# A nanobody against a bacterial phage tail assembly protein

This site on a bacterial phage tail assembly protein posed a problem of mixed chemistry. Its helices carried aromatic and aliphatic side chains among charged ones, with loops alongside. A binder had to cover the nonpolar surface while leaving nearby polar groups either a partner or access to water.

Target sequence: MDQLTVKLQHPTEFDGVRRDTLTLRSPLVRDMRLASRQAPSDAEERELILFGILAGVAPKDLEGMRFTDYKRLQDSYFRLVSTRPDDAAPAGPADEASGTGAALSAV

Starting nanobody: QVQLQESGGGLVQPGGSLRLSCAASGFTFDDYYMYWVRQAPEKGLEWVSTINHDGSETYYKDSVKGRFTVSRDNAKNTLYLQMNSLKPEDAAQYYCARGGIFGGGSAYRGQGTQVTVSS

Here is the predicted structure of the unmutated complex.
């Protein structure tokens, strides 16, 4: 599976164009490294940057989405990196989960 | 603010079962992916399982697949981990965590819950 198209219930403006769909491509290792470099300690910002890379939109424009649409975007990402939901390991779980009791790494 | 409190650990024999719970407060629980992680003595933190916002998609570390089941009850703000066919290598302090695709954008705080597997 090389890409997934997400239908938006609430059309959102991307680069000045109102769209009711976004298409995410499967991530490359390079994409993950670029997002980590730009947001090394903020997992929420890193996520927006990664989705911007994969969808070909500005990360700032993703902030204009209704959160119900954003949750569908998150689900689509996991399906892209997995052939079945129960077979995939999430990207980078050890770093995000290494903060036992103080913070998960993004604080 | 954000609080995560794990419970349900204990001592079991190999092949036994335990059900862990994680009570969440201080945030909108169903806005987040939830995670189970564990730490054995003298080892680093290890990812165990992930569940999406409504529980329709679950993910597992290969060594626990088929034995562990993650679930959530969003009406009770509670995350669960059913652990069956426990092995000595599953002995660890278990923690729950919240996040998006990167497994945690915010701090969480809890004591964890100890799982001990011995004959």
């Amino acid at each position: 599976m090389d890409q997934l198209t997400v239908k938006l219930q609430h059309p959102t403006e991307f680069d000045g164009v109102r769209r009711d769909t976004l298409t995410l491509r499967s991530p490359l290792v390079r994409d993950m490294r670029l997002a980590s470099r730009q947001a090394p300690s903020d997992a929420e910002e890193r996520e927006l940057i990664l989705f911007g890379i994969l969808a070909g939109v500005a990360p700032k424009d993703l902030e204009g989405m209704r959160f119900t649409d954003y949750k569908r975007l998150q689900d689509s990402y996991f399906r892209l990196v997995s052939t079945r939901p129960d077979d995939a390991a999430p990207a980078g779980p050890a770093d995000e989960a290494s903060g036992t009791g103080a913070a998960l790494s993004a604080v | 603010q954000v609080q995560l409190q794990e419970s349900g650990g204990g001592l079991v024999q190999p092949g036994g079962s335990l059900r862990l719970s994680c009570a969440a407060s201080g945030f909108t629980f169903d806005d987040y992916y939830m995670y189970w992680v564990r730490q054995a003595p003298e080892k680093g933190l290890e990812w165990v399982s992930t569940i999406n916002h409504d529980g329709s998609e679950t993910y597992y570390k290969d060594s626990v697949k088929g034995r562990f089941t993650v679930s959530r009850d969003n009406a009770k703000n509670t995350l669960y981990l059913q652990m069956n066919s426990l092995k000595p290598e599953d002995a660890a302090q278990y923690y729950c965590a919240r996040g998006g695709i990167f497994g945690g954008g915010s701090a969480y705080r809890g004591q964890g819950t100890q799982v001990t597997v011995s004959s």

All structures and outcomes here were computed from models of the interface, and none was measured. Numbering is sequential along each chain, with no antibody scheme. Every substitution was made in the nanobody, and each design was built on and compared with the working design, meaning the best so far.

## CDR2 and the target's Lys71 and Gln74

The first design had asparagine in place of His53 and isoleucine in place of Glu57. His53 had rested against the target's Lys71 and Gln74, hydrogen bonding to the latter, while Glu57 had formed a salt bridge with target Arg79 near the like-charged Asp75. The pair was predicted to impair binding severely. No reliable pose emerged, and either lost polar interaction could have contributed.

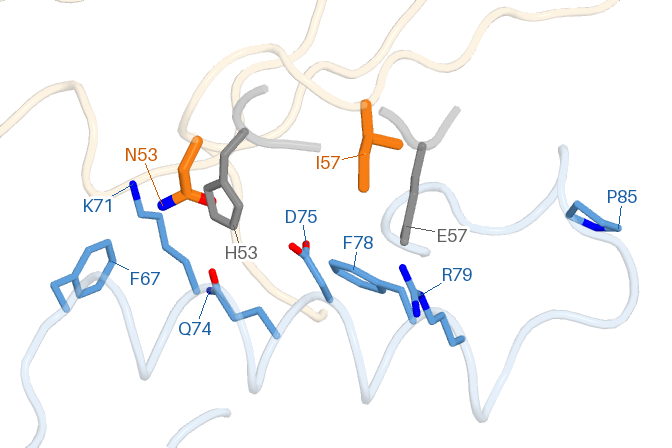
Asparagine in place of His53 and isoleucine in place of Glu57, with old side chains gray, new ones orange and target residues, including Lys71, Gln74 and Arg79, blue. Here and below, any dashes link polar atoms that lie close in one sampled model; only those that persist from model to model count as bonds in the text.

Arginine in place of His53 came with proline in place of Ser106, a CDR3 residue that had grazed target Leu104. This was expected to be a much weaker binder. Its placement was uncertain, but arginine may have been repelled by target Lys71, and proline may have constrained the loop.

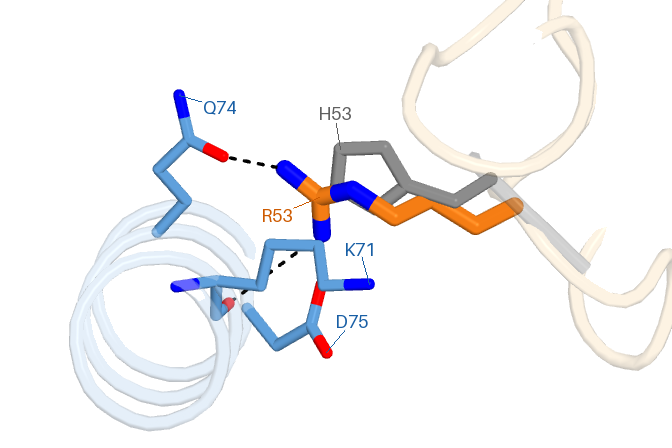
Arginine in place of His53, beside target Lys71, Gln74 and Asp75.

Tyrosine was then put in place of both His53 and Ser106, and the result was predicted to be highly deleterious. The complex could not be modelled with confidence. Tyrosine kept a ring at position 53, but probably could not reproduce histidine's hydrogen-bond geometry.

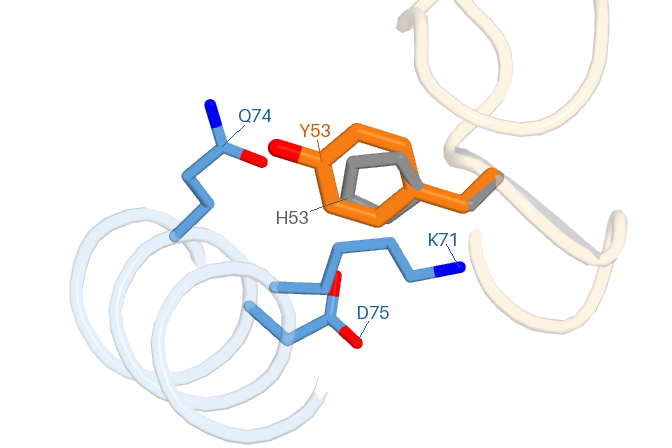
Tyrosine in place of His53, laid onto the earlier pose beside target Lys71, Gln74 and Asp75.

## CDR3 and the target's aromatic patch

Leucine in place of Ile101 was paired with lysine in place of Tyr108, which had no lasting target contact. Ile101 had nestled against the target's Glu47, Phe51, Tyr77 and Phe78, with a backbone hydrogen bond to Glu47. The substitutions were predicted to be harmful, and left the pose unresolved. Since leucine preserved size and hydrophobicity, either its different branching or an indirect effect of the lysine may have mattered.

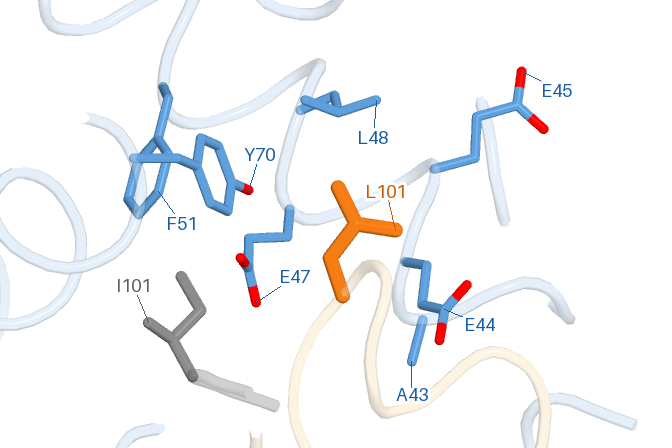
Leucine in place of Ile101, laid onto the earlier pose near target Glu47, Phe51 and Tyr70.

Another design combined tyrosine in place of Ile101 with phenylalanine in place of Thr50, which had not consistently reached the target. Binding was predicted to be greatly impaired. There was no dependable structure to inspect, though two added rings could have crowded the interface.

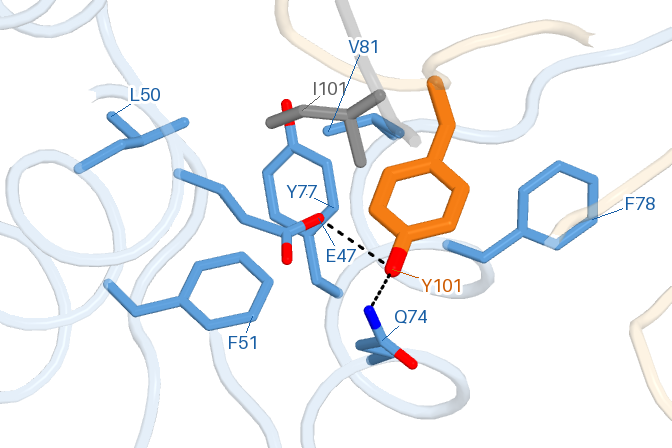
Tyrosine in place of Ile101, among target Glu47, Phe51, Tyr77 and Phe78.

Tryptophan in place of His53 and valine in place of Ile101 altered the contacts with target Gln74 and the aromatic patch together. A far weaker binder was expected, and no clear pose was found. Valine may have underfilled its site, or tryptophan overfilled the other.

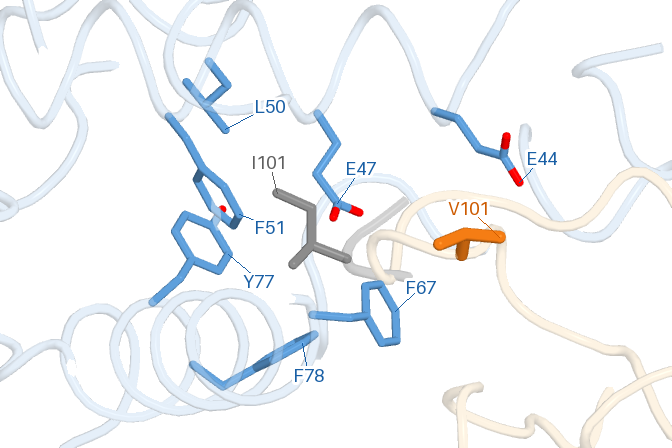
Valine in place of Ile101, laid onto the earlier pose near target Phe51, Tyr77 and Phe78.

## The CDR1 edge

Arginine in place of Asp30, which had brushed target Lys71, accompanied lysine in place of Arg98, which had no regular partner on the target. These were predicted to be very harmful. The binding arrangement became uncertain, and the sparse original contacts did not explain so large an effect.

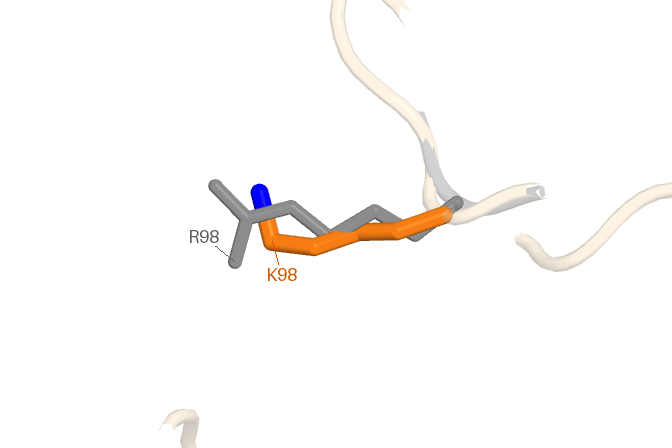
Lysine in place of Arg98, laid onto the earlier pose, with no target residue close enough to draw.

Valine in place of Tyr35, which had lightly touched target Phe78, was tried with glutamine in place of His53. The combination was predicted to be strongly deleterious and gave no trustworthy pose. Glutamine could still hydrogen bond, so the loss of a ring at either position was a possible cause.

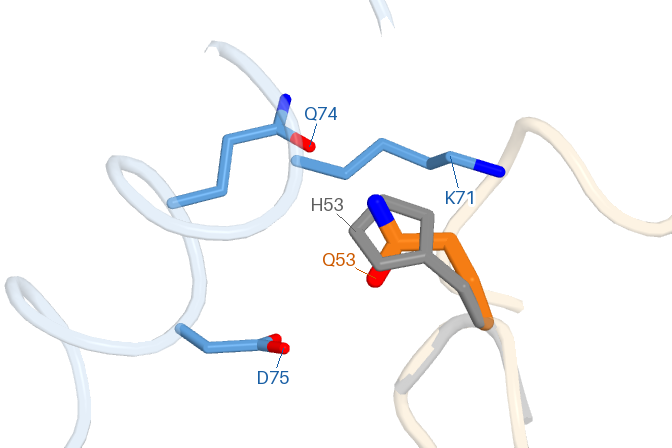
Glutamine in place of His53, laid onto the earlier pose beside target Lys71, Gln74 and Asp75.

## Side chains facing the target's helices

Arginine in place of Phe102 came with proline in place of Thr58. Phe102 had lain against the target's Met32, Arg46, Glu47 and Leu50, whereas Thr58 had only skimmed its Pro85 and Asp86. This design was expected to bind much more weakly. Its contacts could not be assigned, but a positive charge seemed ill suited to a partly nonpolar surface beside target Arg46.

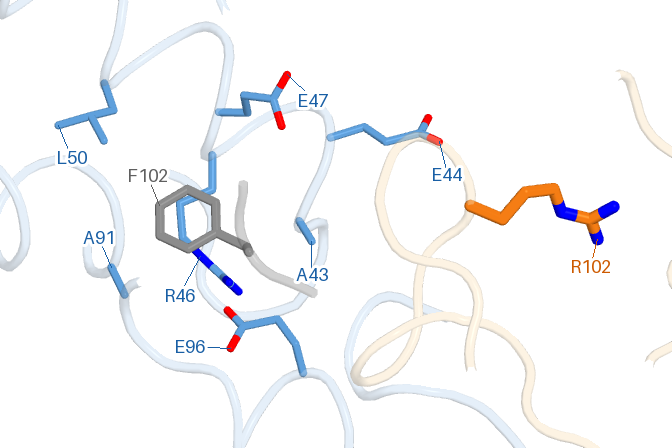
Arginine in place of Phe102, laid onto the earlier pose near target Arg46, Glu47 and Leu50.

Arginine in place of Phe102 recurred with asparagine in place of Gly103, which had made no persistent contact. This too was predicted to impair binding severely, again without a settled pose. The shared arginine was the likelier cause, although it was never tested alone.

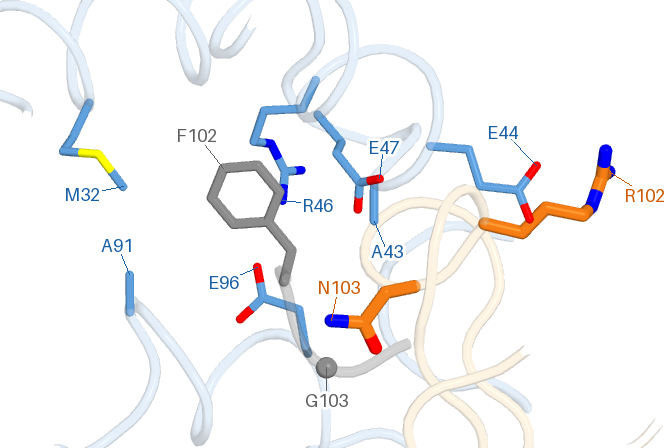
Arginine in place of Phe102 and asparagine in place of Gly103, laid onto the earlier pose near target Met32, Arg46 and Glu47.

Glutamate in place of Asp30, near target Lys71, was joined by proline in place of Ile101 on the aromatic patch. The pair was predicted to be deleterious. No firm pose was available, but proline's restricted backbone and missing amide hydrogen may have disturbed the hydrogen bond to target Glu47.

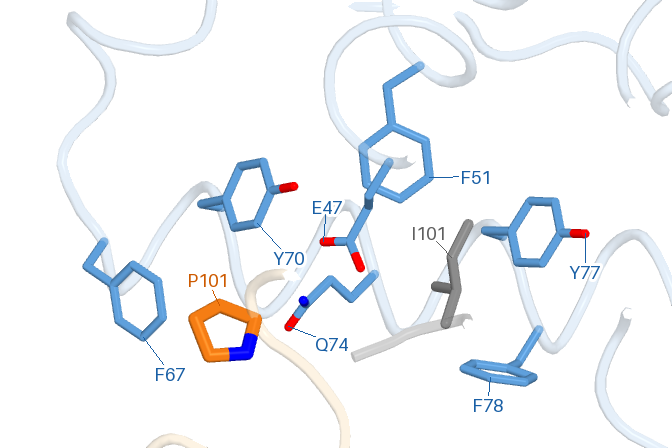
Proline in place of Ile101, laid onto the earlier pose near target Glu47, Phe51 and Tyr77.

A further design carried tryptophan in place of Phe102, by target Met32 and Leu50, and asparagine in place of the noncontacting Tyr108. It was expected to be a far weaker binder and could not be placed reliably. Position 102 may have needed phenylalanine's particular shape, unless the loss of Tyr108 unsettled the loop.

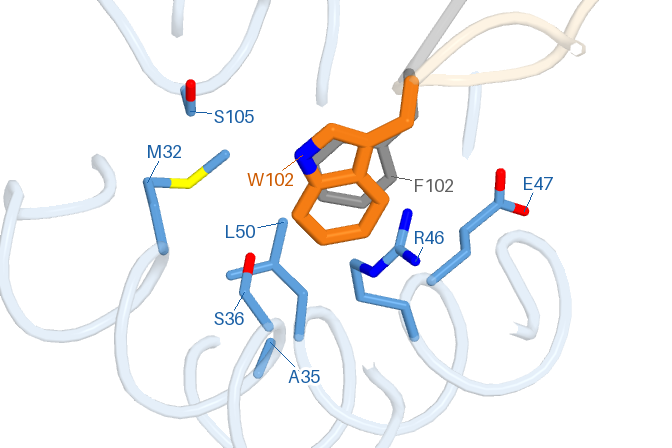
Tryptophan in place of Phe102, among target Met32, Arg46, Glu47 and Leu50.

Tryptophan was also put in place of both Tyr33 and His53. Tyr33 had hydrogen bonded to target Asp75 and leaned on Phe78, along the helix that His53 touched. The change was predicted to be very harmful. Its geometry remained unclear, though two bulky indoles may have been unable to preserve the original hydrogen bonds.

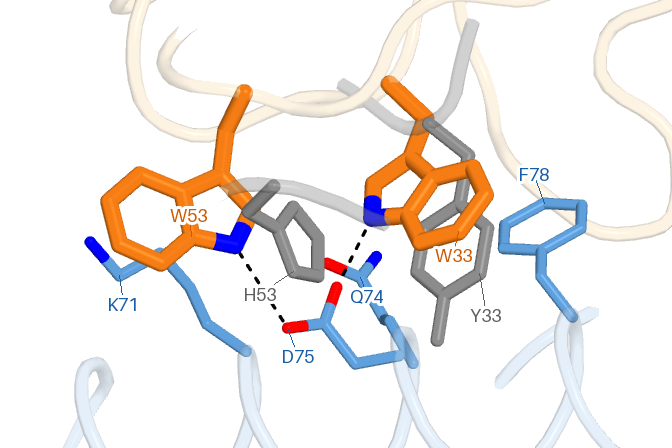
Tryptophan in place of both Tyr33 and His53, beside target Lys71, Gln74, Asp75 and Phe78.

## The CDR3 loop and the central contacts

Aspartate in place of Gly104 was combined with serine in place of Gly105. Of these glycines, only Gly105 had reached the target, just touching Ala106. The substitutions were predicted to improve binding, and both entered the working design. Neither new residue held a steady contact, but the pose shifted so that the binder's Thr50 met target Phe78 and its Ile101 met target Gln74. Replacing flexible glycines may have helped organize the loop.

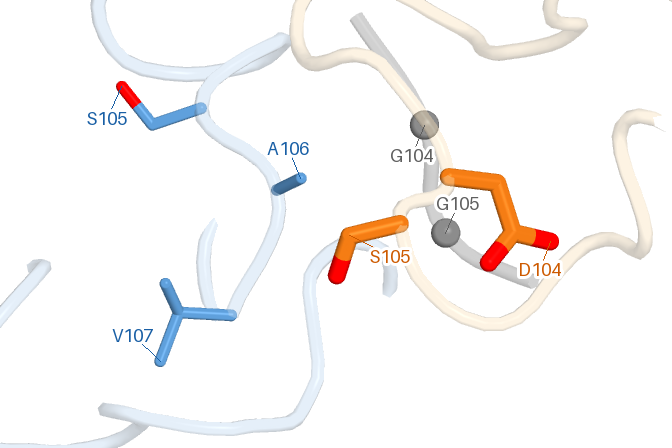
Aspartate in place of Gly104 and serine in place of Gly105 near target Ser105, Ala106 and Val107, with the old binder laid onto the new pose.

On that background came asparagine in place of Gly100 and tryptophan in place of Ile101. Gly100 had grazed the target's Glu47, Gln74 and Phe78, beside the isoleucine's seat on the aromatic patch. Together they were predicted to be highly deleterious. In a shifted pose, Asn100 still brushed target Glu47 and Gln74, but Trp101 lay against target Phe67, without the patch contacts or the backbone hydrogen bond. The binder's Tyr33 lost its contact with target Gln74 and its bond to the Asp75 backbone, while its Glu57 approached that aspartate's like charge. The larger residues apparently did not fit the previous arrangement.

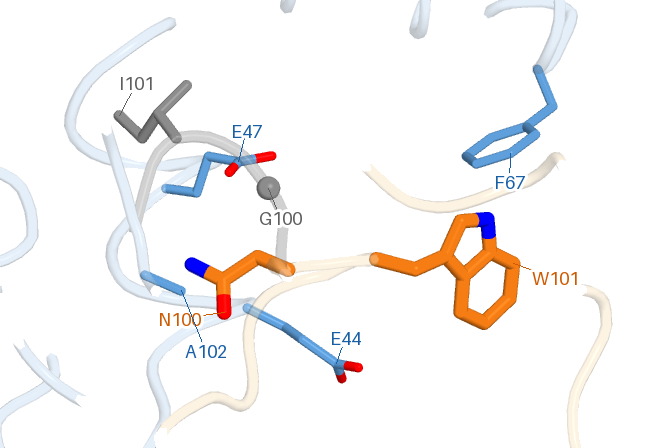
Asparagine in place of Gly100 and tryptophan in place of Ile101 near target Glu47 and Phe67, with the old binder laid onto the new pose.

Arginine in place of Ile101 was paired with glutamine in place of Asp31, which had contacted target Phe67 and formed a salt bridge with Lys71. A much weaker binder was expected. No convincing pose remained, plausibly because the design both removed a charge pair and brought a charge to the aromatic patch.

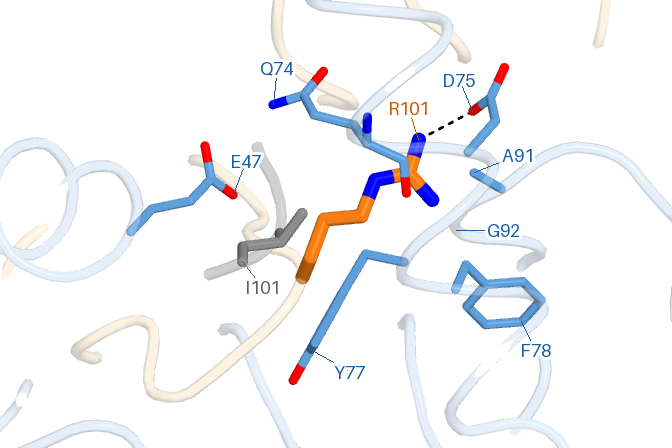
Arginine in place of Ile101, near target Glu47, Gln74, Tyr77 and Phe78.

Tyrosine in place of His53, the partner of target Gln74, returned with aspartate in place of the binder's noncontacting Ser105. This was predicted to impair binding greatly. The pose was undetermined, and the echo of the earlier tyrosine design suggested that losing histidine was costly.

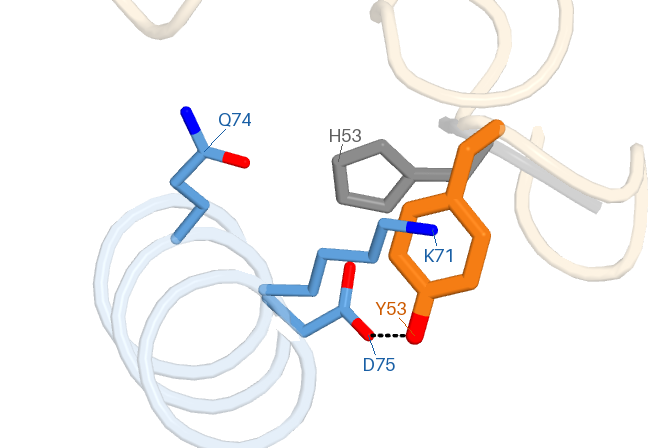
Tyrosine in place of His53, beside target Lys71, Gln74 and Asp75.

## CDR2 over the target's Phe78

Valine in place of Thr50 came with leucine in place of Glu57. In the working design, Thr50 had touched target Phe78 and Glu57 had paired with target Arg79. The substitutions were predicted to be beneficial and were carried forward. Val50 stayed on Phe78, and Leu57 spread across the target's Asp75, Phe78 and Arg79. As the pose adjusted, the binder's Trp47 reached target Ala94 and its Tyr59 reached target Pro90. Nonpolar cover for Phe78 may have outweighed the lost salt bridge. That also cast suspicion on the His53 substitution in the first design, where position 57 had likewise become aliphatic.

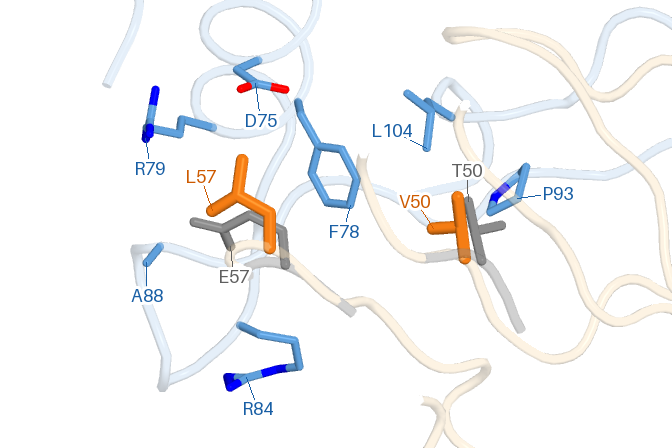
Valine in place of Thr50 and leucine in place of Glu57, near target Asp75, Phe78 and Arg79.

Asparagine in place of Tyr59 was tried with alanine in place of Gly103. Tyr59 had rested on the target's Phe78, Ala89 and Pro90, and Gly103 had skimmed the target's Ala43 and Ala103. The pair was predicted to be helpful and was kept. Asn59 retained only the Phe78 contact, the new alanine grazed target Ala43, and a shift brought the binder's Phe102 against target Ser105. A smaller residue at 59 or a less flexible CDR3 may have allowed better seating, but the contacts did not settle which.

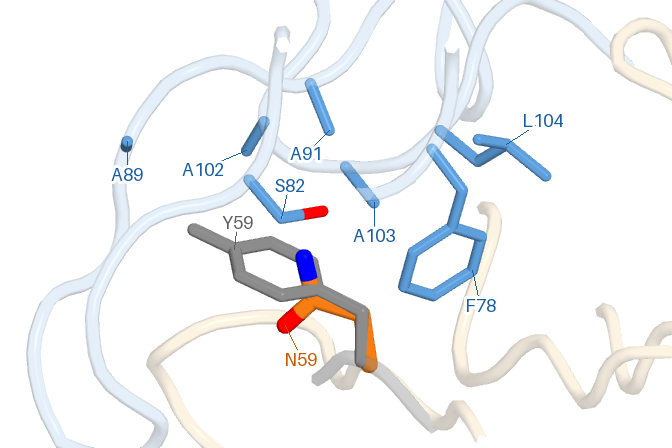
Asparagine in place of Tyr59, near target Phe78, Ser82 and Ala89.

## The whole interface

That design was the best overall and was expected to be a far stronger binder than the start. It carried Val50, Leu57, Asn59, Ala103, Asp104 and Ser105.

Final nanobody: QVQLQESGGGLVQPGGSLRLSCAASGFTFDDYYMYWVRQAPEKGLEWVSVINHDGSLTNYKDSVKGRFTVSRDNAKNTLYLQMNSLKPEDAAQYYCARGGIFADSSAYRGQGTQVTVSS

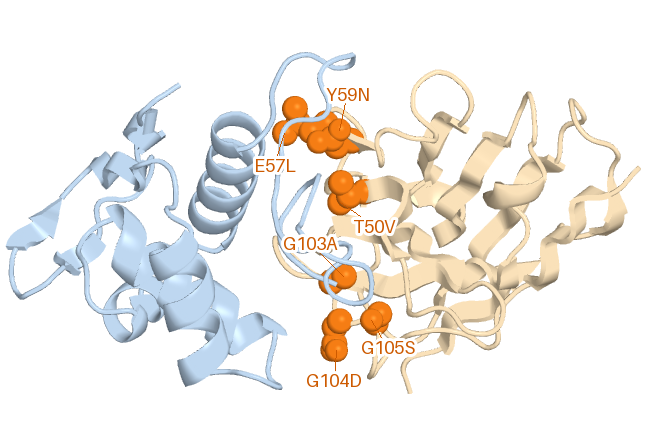
The final complex, with the target pale blue, the binder pale orange and side chains that differ from the start as orange spheres.

The predictions favored a binder with two hydrophobic anchors in CDR3: isoleucine at 101 against target Phe51 and Tyr77, with its backbone bond to Glu47, and phenylalanine at 102 against target Met32 and Leu50. Polar partners complemented them, with the binder's Asp31 paired to target Lys71, its His53 bonded to Gln74, and its Tyr33 and Asn52 bonded to Asp75. They also favored aliphatic side chains at 50 and 57 around target Phe78, and asparagine at 59 together with small residues replacing the glycines at 103 to 105.

Every design that replaced His53, Ile101 or Phe102 was predicted to bind more weakly, whether the newcomer was bulky, charged or closely related. Because substitutions always came in pairs, individual contributions remained inferred, but the predictions favored leaving those three residues intact and adjusting the surface around them.